How a nanobody meets a tetratricopeptide repeat protein

Let us begin with the two chains. The first is the target, a tetratricopeptide repeat protein from the marine bacterium Planktomarina, perhaps only one domain of it: MSSVLCKLKSIVAATCFFVAATGMAAGQSVRLDPLFDRLKNVDAADALALEAKIRQEWSKSGSPAADLLLSRAKIAIDAGDQKTAMGYLTALTDHTPKFAEGWNLSAVTLFNMGKIGPALAALERALSLEPRHFQALEGLVLIFDDAGLYQEAFEILRRIEAIHPHAEIISKARSRLEAKTLGQAL
The second is the binder, a nanobody, as it stands at the outset: EVQLVESGGGLVQPGGSLRLSCAASGRTDRVDYMGWFRQAPGQEREFVALIKLSDDSTDYSDSAKGRFTISRDNAKNTVYLQMNSLKPEDTGVYFCAAIRVGWAGHDYWGQGTQVTVSS

In silico complex, binder last:
């Protein structure tokens, strides 16, 4: 096992600990709670439309300037320009540090740059602000699975399933992670 | 990096029909779904219709079922919404959406096209 994997296990363990702690994003849950309640109970066809509506709400910082920075960062990420994206996201998180989506996109950008430690720290921040951020949880599943931390990845997948039972990651990853964790438990 | 251009909106009498088009360009190879949403003045944007690009399966809101049909031109990255039996409550700005799912996923939106149903 490489020293990189040992470092990843240490970072992942710390992230798992903080992910289990409730983040109290006061006020933002009023608009989001009805959408998440519906997301638990719709069929697969309607779930994608609700997912898009939740992402739209996550993109509303309450500041037009911050919303523009987020939009510019998304364009840069999509173009593969991680340096430009980080410039916008640094300004965004400096000025709106309680905006969960800023931290989530920072994590995406840092991960694309190969900076796994900083990416995990940004995911932890996003999840402390919005514990139901199923896209940030998908990032954790990806990182834990890649690191061979299958039990931790499966536990996060179960949390995603409780929030968004029709998330596409569930069908793609469930059988693999279940087999690896059940085999070890027996 | 995905650009969406809607067309086909207009003024129509109740019971009439319109066909909306949405042309997609740019990095469309990473798009999982395309669809239509609408927004009446003072209301939130609401789901109308969706098509999955991998297999062309479709889904509709309750208000659209039986009246609206989403389709696409396989070769042209163009999605259509055929709207029949239009009602005044269908009035609004119709937005095309392109959706890439997953952690790095994005929603891309067009500028919208106005549909007005009035007698």
């Amino acid at each position: 096992m490489s020293s990189v994997l040992c470092k990843l296990k240490s970072i992942v363990a710390a992230t798992c600990f903080f992910v289990a702690a409730t983040g109290m994003a006061a006020g933002q849950s009023v608009r989001l709670d009805p959408l998440f309640d519906r997301l638990k109970n719709v069929d697969a066809a309607d779930a994608l439309a609700l997912e898009a509506k939740i992402r739209q709400e996550w993109s509303k910082s309450g500041s037009p300037a911050a919303d523009l920075l987020l939009s510019r960062a998304k364009i840069a990420i999509d173009a593969g320009d991680q340096k430009t994206a980080m410039g916008y996201l640094t300004a965004l998180t400096d000025h709106t540090p309680k905006f969960a989506e800023g931290w989530n996109l920072s994590a995406v950008t840092l991960f694309n740059m190969g900076k796994i430690g900083p990416a995990l720290a940004a995911l932890e921040r996003a999840l402390s602000l919005e514990p139901r951020h199923f896209q940030a949880l998908e990032g954790l599943v990806l990182i834990f699975d890649d690191a061979g931390l299958y039990q931790e990845a499966f536990e996060i997948l179960r949390r995603i399933e409780a929030i968004h039972p029709h998330a596409e990651i569930i069908s793609k990853a469930r059988s693999r992670l279940e087999a690896k964790t059940l085999g070890q438990a027996l | 990096e995905v650009q969406l251009v809607e067309s086909g909106g207009g003024l129509v009498q109740p019971g009439g029909s319109l066909r909306l088009s949405c042309a997609a360009s740019g990095r469309t190879d990473r798009v999982d779904y395309m669809g239509w949403f609408r927004q009446a003045p003072g209301q939130e944007r609401e789901f109308v219709a969706l098509i999955k690009l991998s297999d062309d399966s479709t889904d509709y809101s309750d208000s659209a079922k039986g009246r609206f049909t989403i389709s696409r031109d396989n070769a042209k990255n163009t999605v259509y919404l055929q709207m029949n039996s239009l009602k005044p409550e269908d009035t609004g700005v119709y937005f095309c959406a392109a959706i890439r799912v997953g952690w790095a996923g994005h929603d891309y939106w067009g500028q919208g096209t106005q549909v007005t149903v009035s007698s």

Numbering simply runs along each chain as shown, not by an antibody scheme. Everything that follows, structures and outcomes alike, is a prediction model's view of the interface, computed and not measured at the bench.

What does the site offer? It lies on helices of the target. There are greasy residues, among them Leu48, Ala49, Val108, Phe111, Leu123 and Leu142. There are acids, Asp46, Asp78, Glu138 and Glu168, and bases, Lys53, Lys74 and Arg55. In the starting model, the binder's CDR3 supplies Trp103, which packs among the target's Ala107, Val108, Phe111, Leu123 and Leu142, and Asp107, which forms a salt bridge with the target's Arg55. Tyr33 in CDR1 and Leu50 in CDR2 both pack on the target's Leu48. For each change, try to guess the answer before reading on.

What if Gly105, in the binder's CDR3, becomes arginine, G105R? It comes out behind in the prediction, by a plain margin, and the running best stays the starting design. Gly105 has only a slight touch on the target's Gln135. With arginine there, the model cannot settle on a reliable placement, so there are no new contacts to read. Perhaps a long, charged side chain is simply too much for this spot.

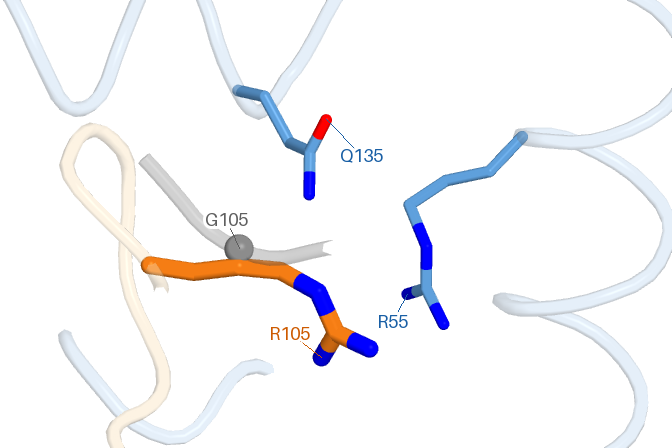
G105R on the binder, with the old side chain in gray, the new one in orange and the target's Arg55 and Gln135 in blue. Only one of the repeated predictions is pictured each time, with dashes for its possible hydrogen bonds; the text goes by what most predictions agree on, which may be fewer bonds.

Now take Gly102, also in CDR3, and add a small hydroxyl group: G102S. How does it fare? Far behind in the prediction, so the running best is unchanged. Gly102 uses its backbone to hydrogen-bond with the target's Gln135. The serine version has no dependable placement, and that bond can no longer be counted on. One possible reason is that there is little room for a side chain here.

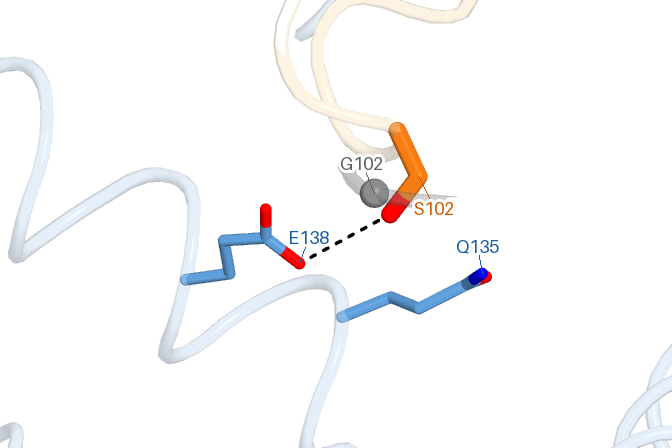
G102S on the binder, near the target's Gln135 and Glu138.

Can one aromatic residue stand in for another? The change is W103Y, in the middle of CDR3. It comes out far behind in the prediction, and the running best holds. Trp103 packs on a broad set of target residues, hydrogen-bonds to Asn104 and adds a backbone hydrogen bond to Glu138. With tyrosine, the model loses confidence in the whole arrangement. Tyrosine is aromatic too, but smaller, and probably fills the greasy surface less well.

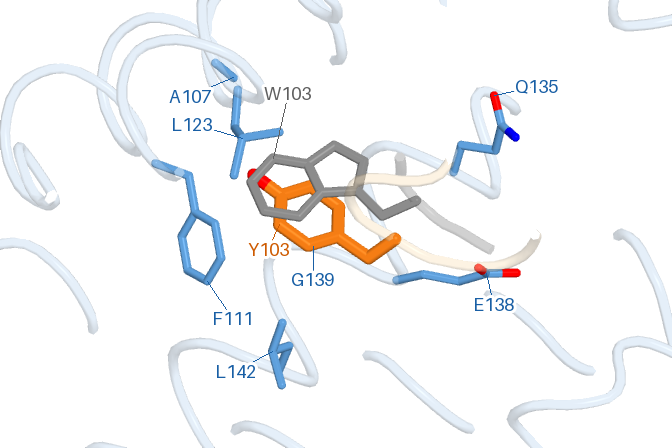
W103Y on the binder, among the target's Ala107, Phe111, Leu123, Gln135, Glu138, Gly139 and Leu142.

What about CDR1, where Tyr33 becomes proline, Y33P? Far behind in the prediction once more, with the running best still the starting design. Tyr33 packs on the target's Leu48 and hydrogen-bonds to its Glu168. Proline leaves no trustworthy placement. It has neither an aromatic ring nor a polar group to offer Glu168, which may be the trouble.

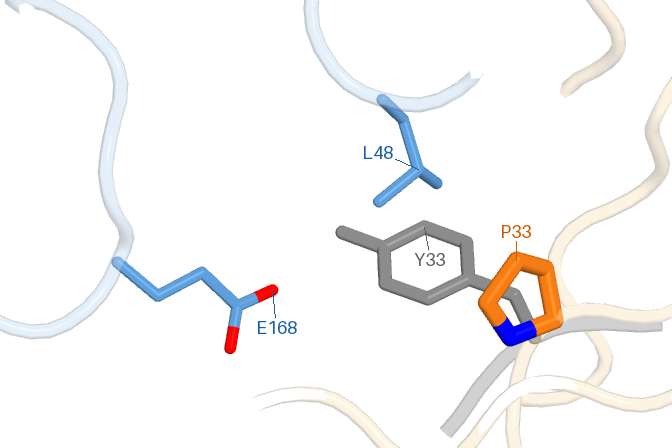
Y33P on the binder, beside the target's Leu48 and Glu168.

Ala104 sits right after the large tryptophan. Does proline suit it, A104P? It comes out level with the running best in the prediction, so the change is not kept. Ala104 only grazes the target's Val108, while the proline packs on it properly. In the same model, however, Trp103 loses its backbone hydrogen bond to Glu138. The gain and the loss may roughly cancel.

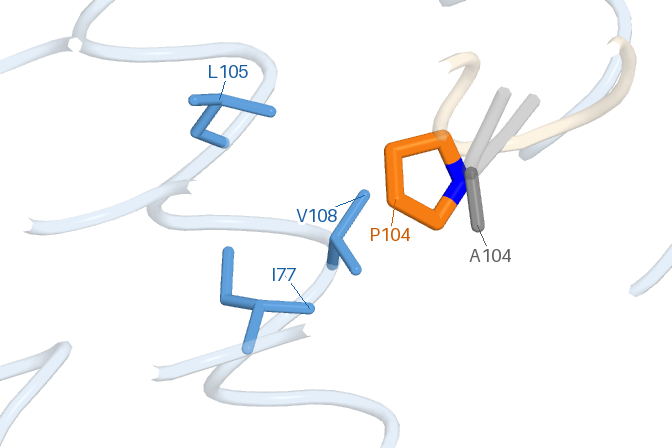
A104P on the binder, near the target's Ile77, Leu105 and Val108.

Next, one positive residue for another: R100K, in CDR3. Which does the model prefer? Lysine comes out ahead in the prediction, and this version becomes the running best. That is puzzling, because Arg100 makes a salt bridge with the target's Asp78, while Lys100 shows no steady contact in this model. The charge is kept, but the contacts do not explain the gain.

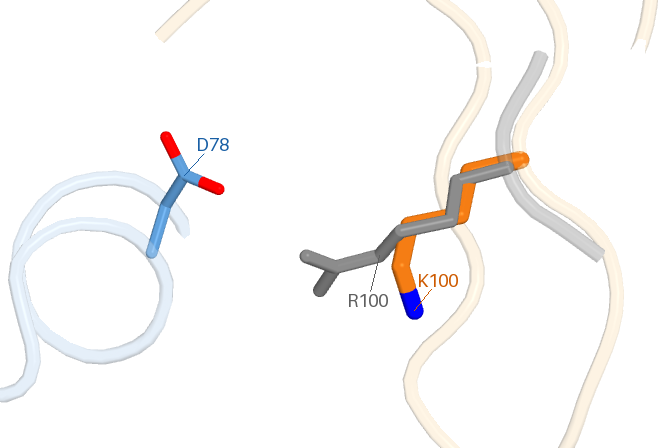
R100K on the binder, with the target's Asp78.

Back to position 33, now with an acid: Y33D. Is a polar, charged group welcome? No, it comes out far behind in the prediction, and the running best keeps its tyrosine. That tyrosine packs on the target's Leu48 and Glu168 and hydrogen-bonds to Glu168. With aspartate the placement becomes unreliable. A negative charge facing the acidic Glu168 is a likely source of repulsion.

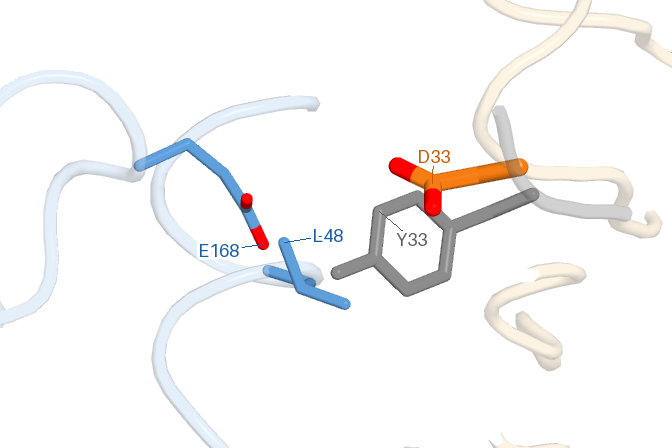
Y33D on the binder, beside the target's Leu48 and Glu168.

If arginine fails at position 105, might a neutral side chain do better? The change is G105Q. It falls far behind in the prediction, and the running best is untouched. The glycine lightly touches the target's Arg55 and Gln135, and with glutamine no firm placement emerges. Since glutamine has no charge, charge alone cannot explain both failures at this position. Bulk is the more likely common factor.

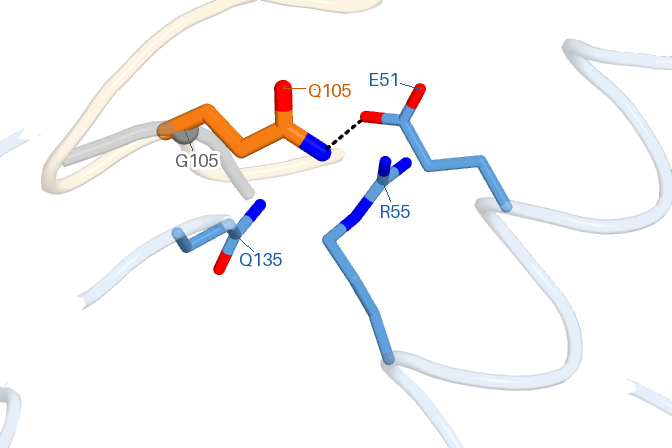
G105Q on the binder, near the target's Glu51, Arg55 and Gln135.

Does Gly102 accept an amide, G102N? It too comes out far behind in the prediction, so glycine remains in the running best. Again the starting point is a backbone hydrogen bond to the target's Gln135, and again the model offers no confident arrangement after the change. Asparagine is larger than serine, and the result fits the idea of a crowded spot.

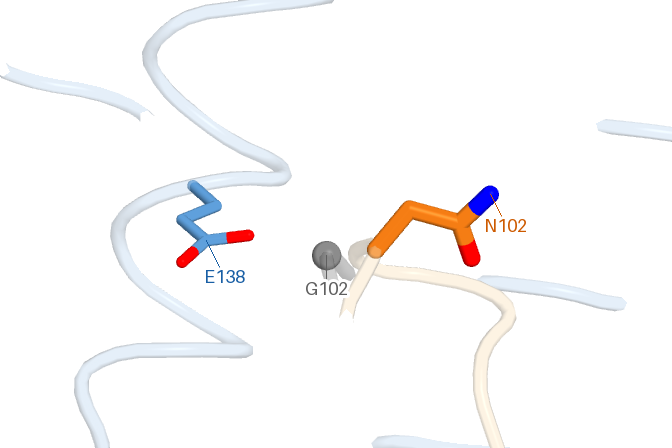
G102N on the binder, near the target's Glu138.

Now CDR2, where Lys52 lies close to the target's Glu168. What does histidine do, K52H? Nothing much: the two are about even in the prediction, and the running best keeps lysine. Both side chains make only a faint contact with Glu168, so there may be little here to win or lose.

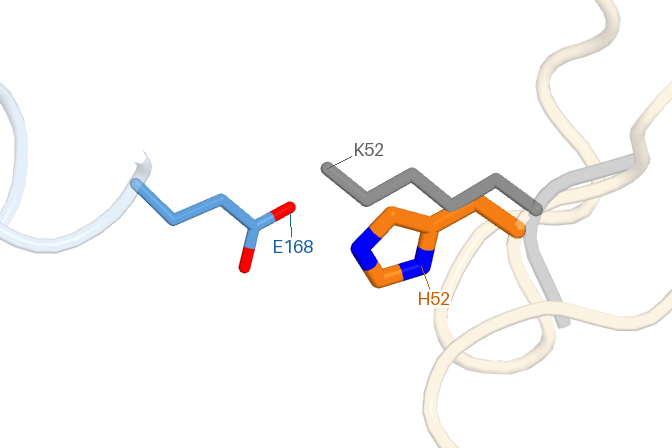
K52H on the binder, with the target's Glu168.

At the end of CDR3, Tyr108 lies near the target's Asp78. Can a purely greasy residue replace it, Y108L? It comes out neither ahead nor behind in the prediction, and the change is dropped. In the running best the tyrosine only skims Asp78, and the leucine has no steady contact at all. Losing so light a touch seems to cost little.

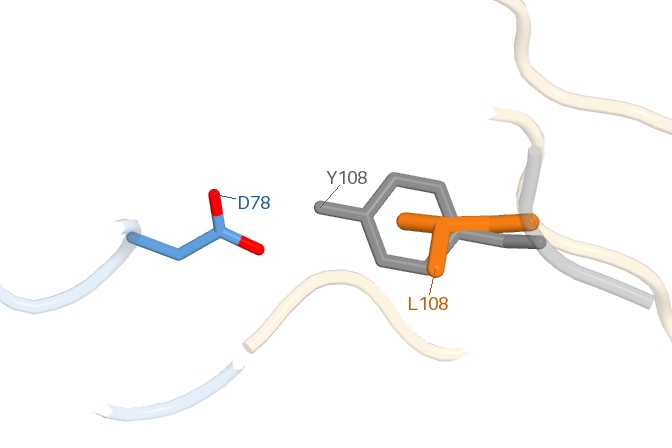
Y108L on the binder, near the target's Asp78.

Could a flexible, greasy side chain serve at position 33, Y33M? It comes out far behind in the prediction, and the running best stands. This time the placement is clear enough to read. Methionine still packs on the target's Leu48 and Glu168, and elsewhere Lys52 gains a salt bridge with Glu168 while Trp103 packs on Glu138. What is missing is the tyrosine's hydrogen bond to Glu168. That loss may matter more than the gains.

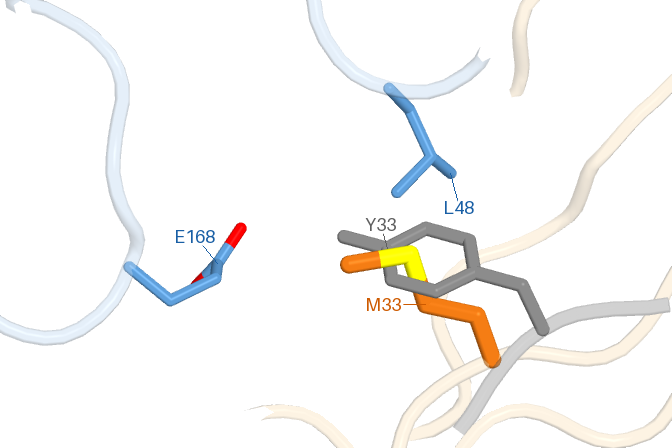
Y33M on the binder, beside the target's Leu48 and Glu168.

Would a larger positive residue make more of Glu168, K52R? The prediction puts it about level, and lysine stays in the running best. Arginine touches the target's Glu168 as faintly as lysine does. Trp103 also picks up packing on the target's Glu138, with no visible benefit overall.

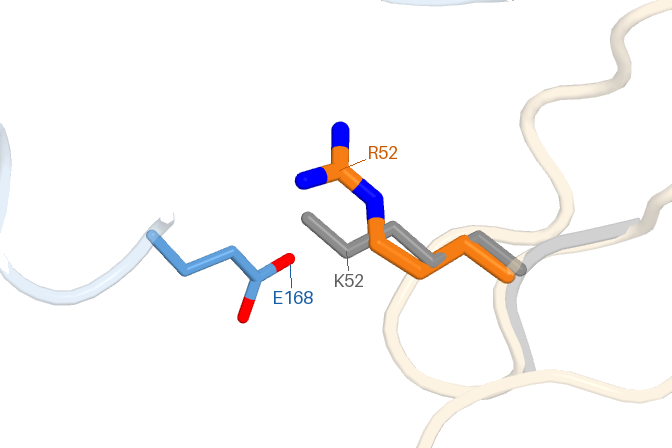
K52R on the binder, with the target's Glu168.

His106, in CDR3, packs on the target's Lys74. What if it becomes glutamine, H106Q? This comes out ahead in the prediction, and it joins R100K in the new running best. Glutamine keeps the packing on Lys74, and its side chain adds a hydrogen bond to that residue's backbone. The extra polar contact is a reasonable explanation for the gain.

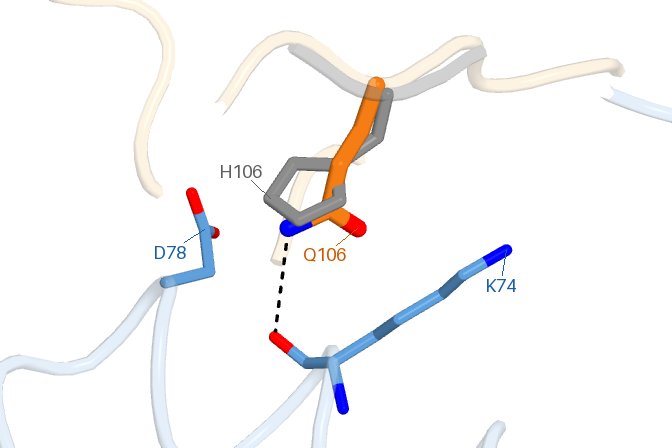
H106Q on the binder, near the target's Lys74 and Asp78.

What is the smallest side chain we can give Gly102? Alanine, G102A. Even this falls far behind in the prediction, leaving the running best as it was. The glycine's backbone bond to the target's Gln135 is once more replaced by an uncertain placement. If a single methyl group is too much, lack of space looks a better explanation than polarity.

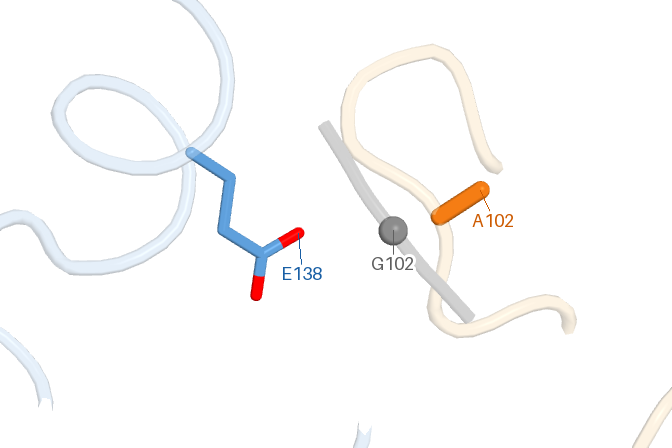
G102A on the binder, near the target's Glu138.

And if the same position receives a large aromatic ring, G102F? It lands far behind in the prediction, and the running best does not move. The backbone bond to the target's Gln135 is again lost to an unsettled model. Greasy neighbors such as Leu142 do not rescue it, which also fits a shortage of room.

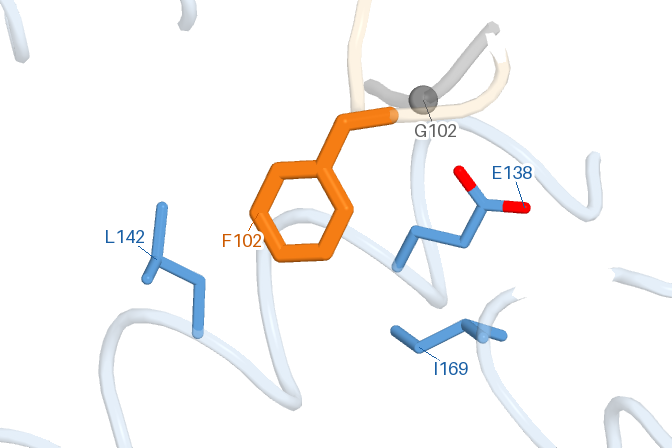
G102F on the binder, near the target's Glu138, Leu142 and Ile169.

In CDR2, Leu50 packs on the target's Leu48. Does an aromatic ring do the job better, L50F? It comes out ahead in the prediction and becomes the running best. Phenylalanine keeps the packing on Leu48 and extends it to Ala49. A larger greasy surface against greasy residues probably accounts for the improvement.

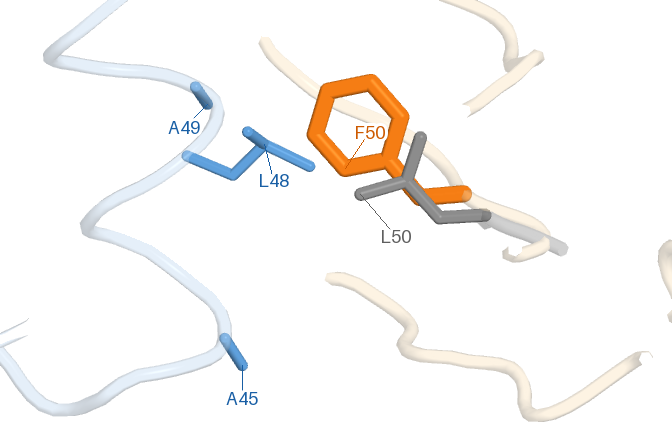
L50F on the binder, against the target's Ala45, Leu48 and Ala49.

That is the last round, and the overall best carries R100K, H106Q and L50F: EVQLVESGGGLVQPGGSLRLSCAASGRTDRVDYMGWFRQAPGQEREFVAFIKLSDDSTDYSDSAKGRFTISRDNAKNTVYLQMNSLKPEDTGVYFCAAIKVGWAGQDYWGQGTQVTVSS

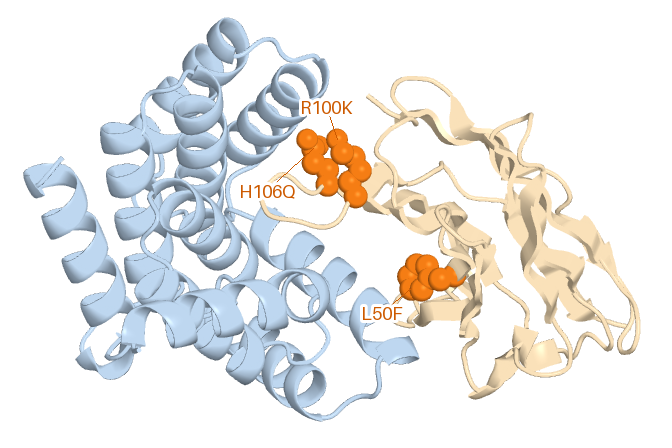
The whole final complex, with the target in pale blue, the binder in pale orange and the side chains that differ from the start as orange spheres.

It stands far ahead of the starting design in the prediction, though the model is only moderately confident in its interface. Here Lys100 does form a salt bridge with the target's Asp78. That contact was absent when R100K was tried alone, so it cannot be offered as the reason for that round's gain.

What, then, does this target want from a binder? The predictions favor a large aromatic residue, tryptophan, at position 103, among the target's Ala107, Val108, Phe111, Leu123 and Leu142; tyrosine, the only replacement tried, does poorly. At position 33 they favor tyrosine, which combines packing on Leu48 with a hydrogen bond to Glu168. Proline, aspartate and methionine all fail there, so greasy packing alone is not enough, and an acid is best avoided. At position 50 they favor a broad greasy side chain, phenylalanine over leucine, against Leu48 and Ala49. At position 106 they favor a neutral polar one, glutamine over histidine, beside Lys74.

Positions 102 and 105 are best left as glycine: all four replacements fail at the first and both fail at the second. At position 100, lysine is preferred to arginine for reasons the contacts leave open. Positions 52, 104 and 108 tolerate the changes tried, so they look like poor places to seek large gains. The salt bridges from the binder's Asp107 to the target's Arg55, and from its Glu44 to Lys53, persist in the final model. Neither was tested by a change, so keeping them is sensible caution, not a demonstrated rule.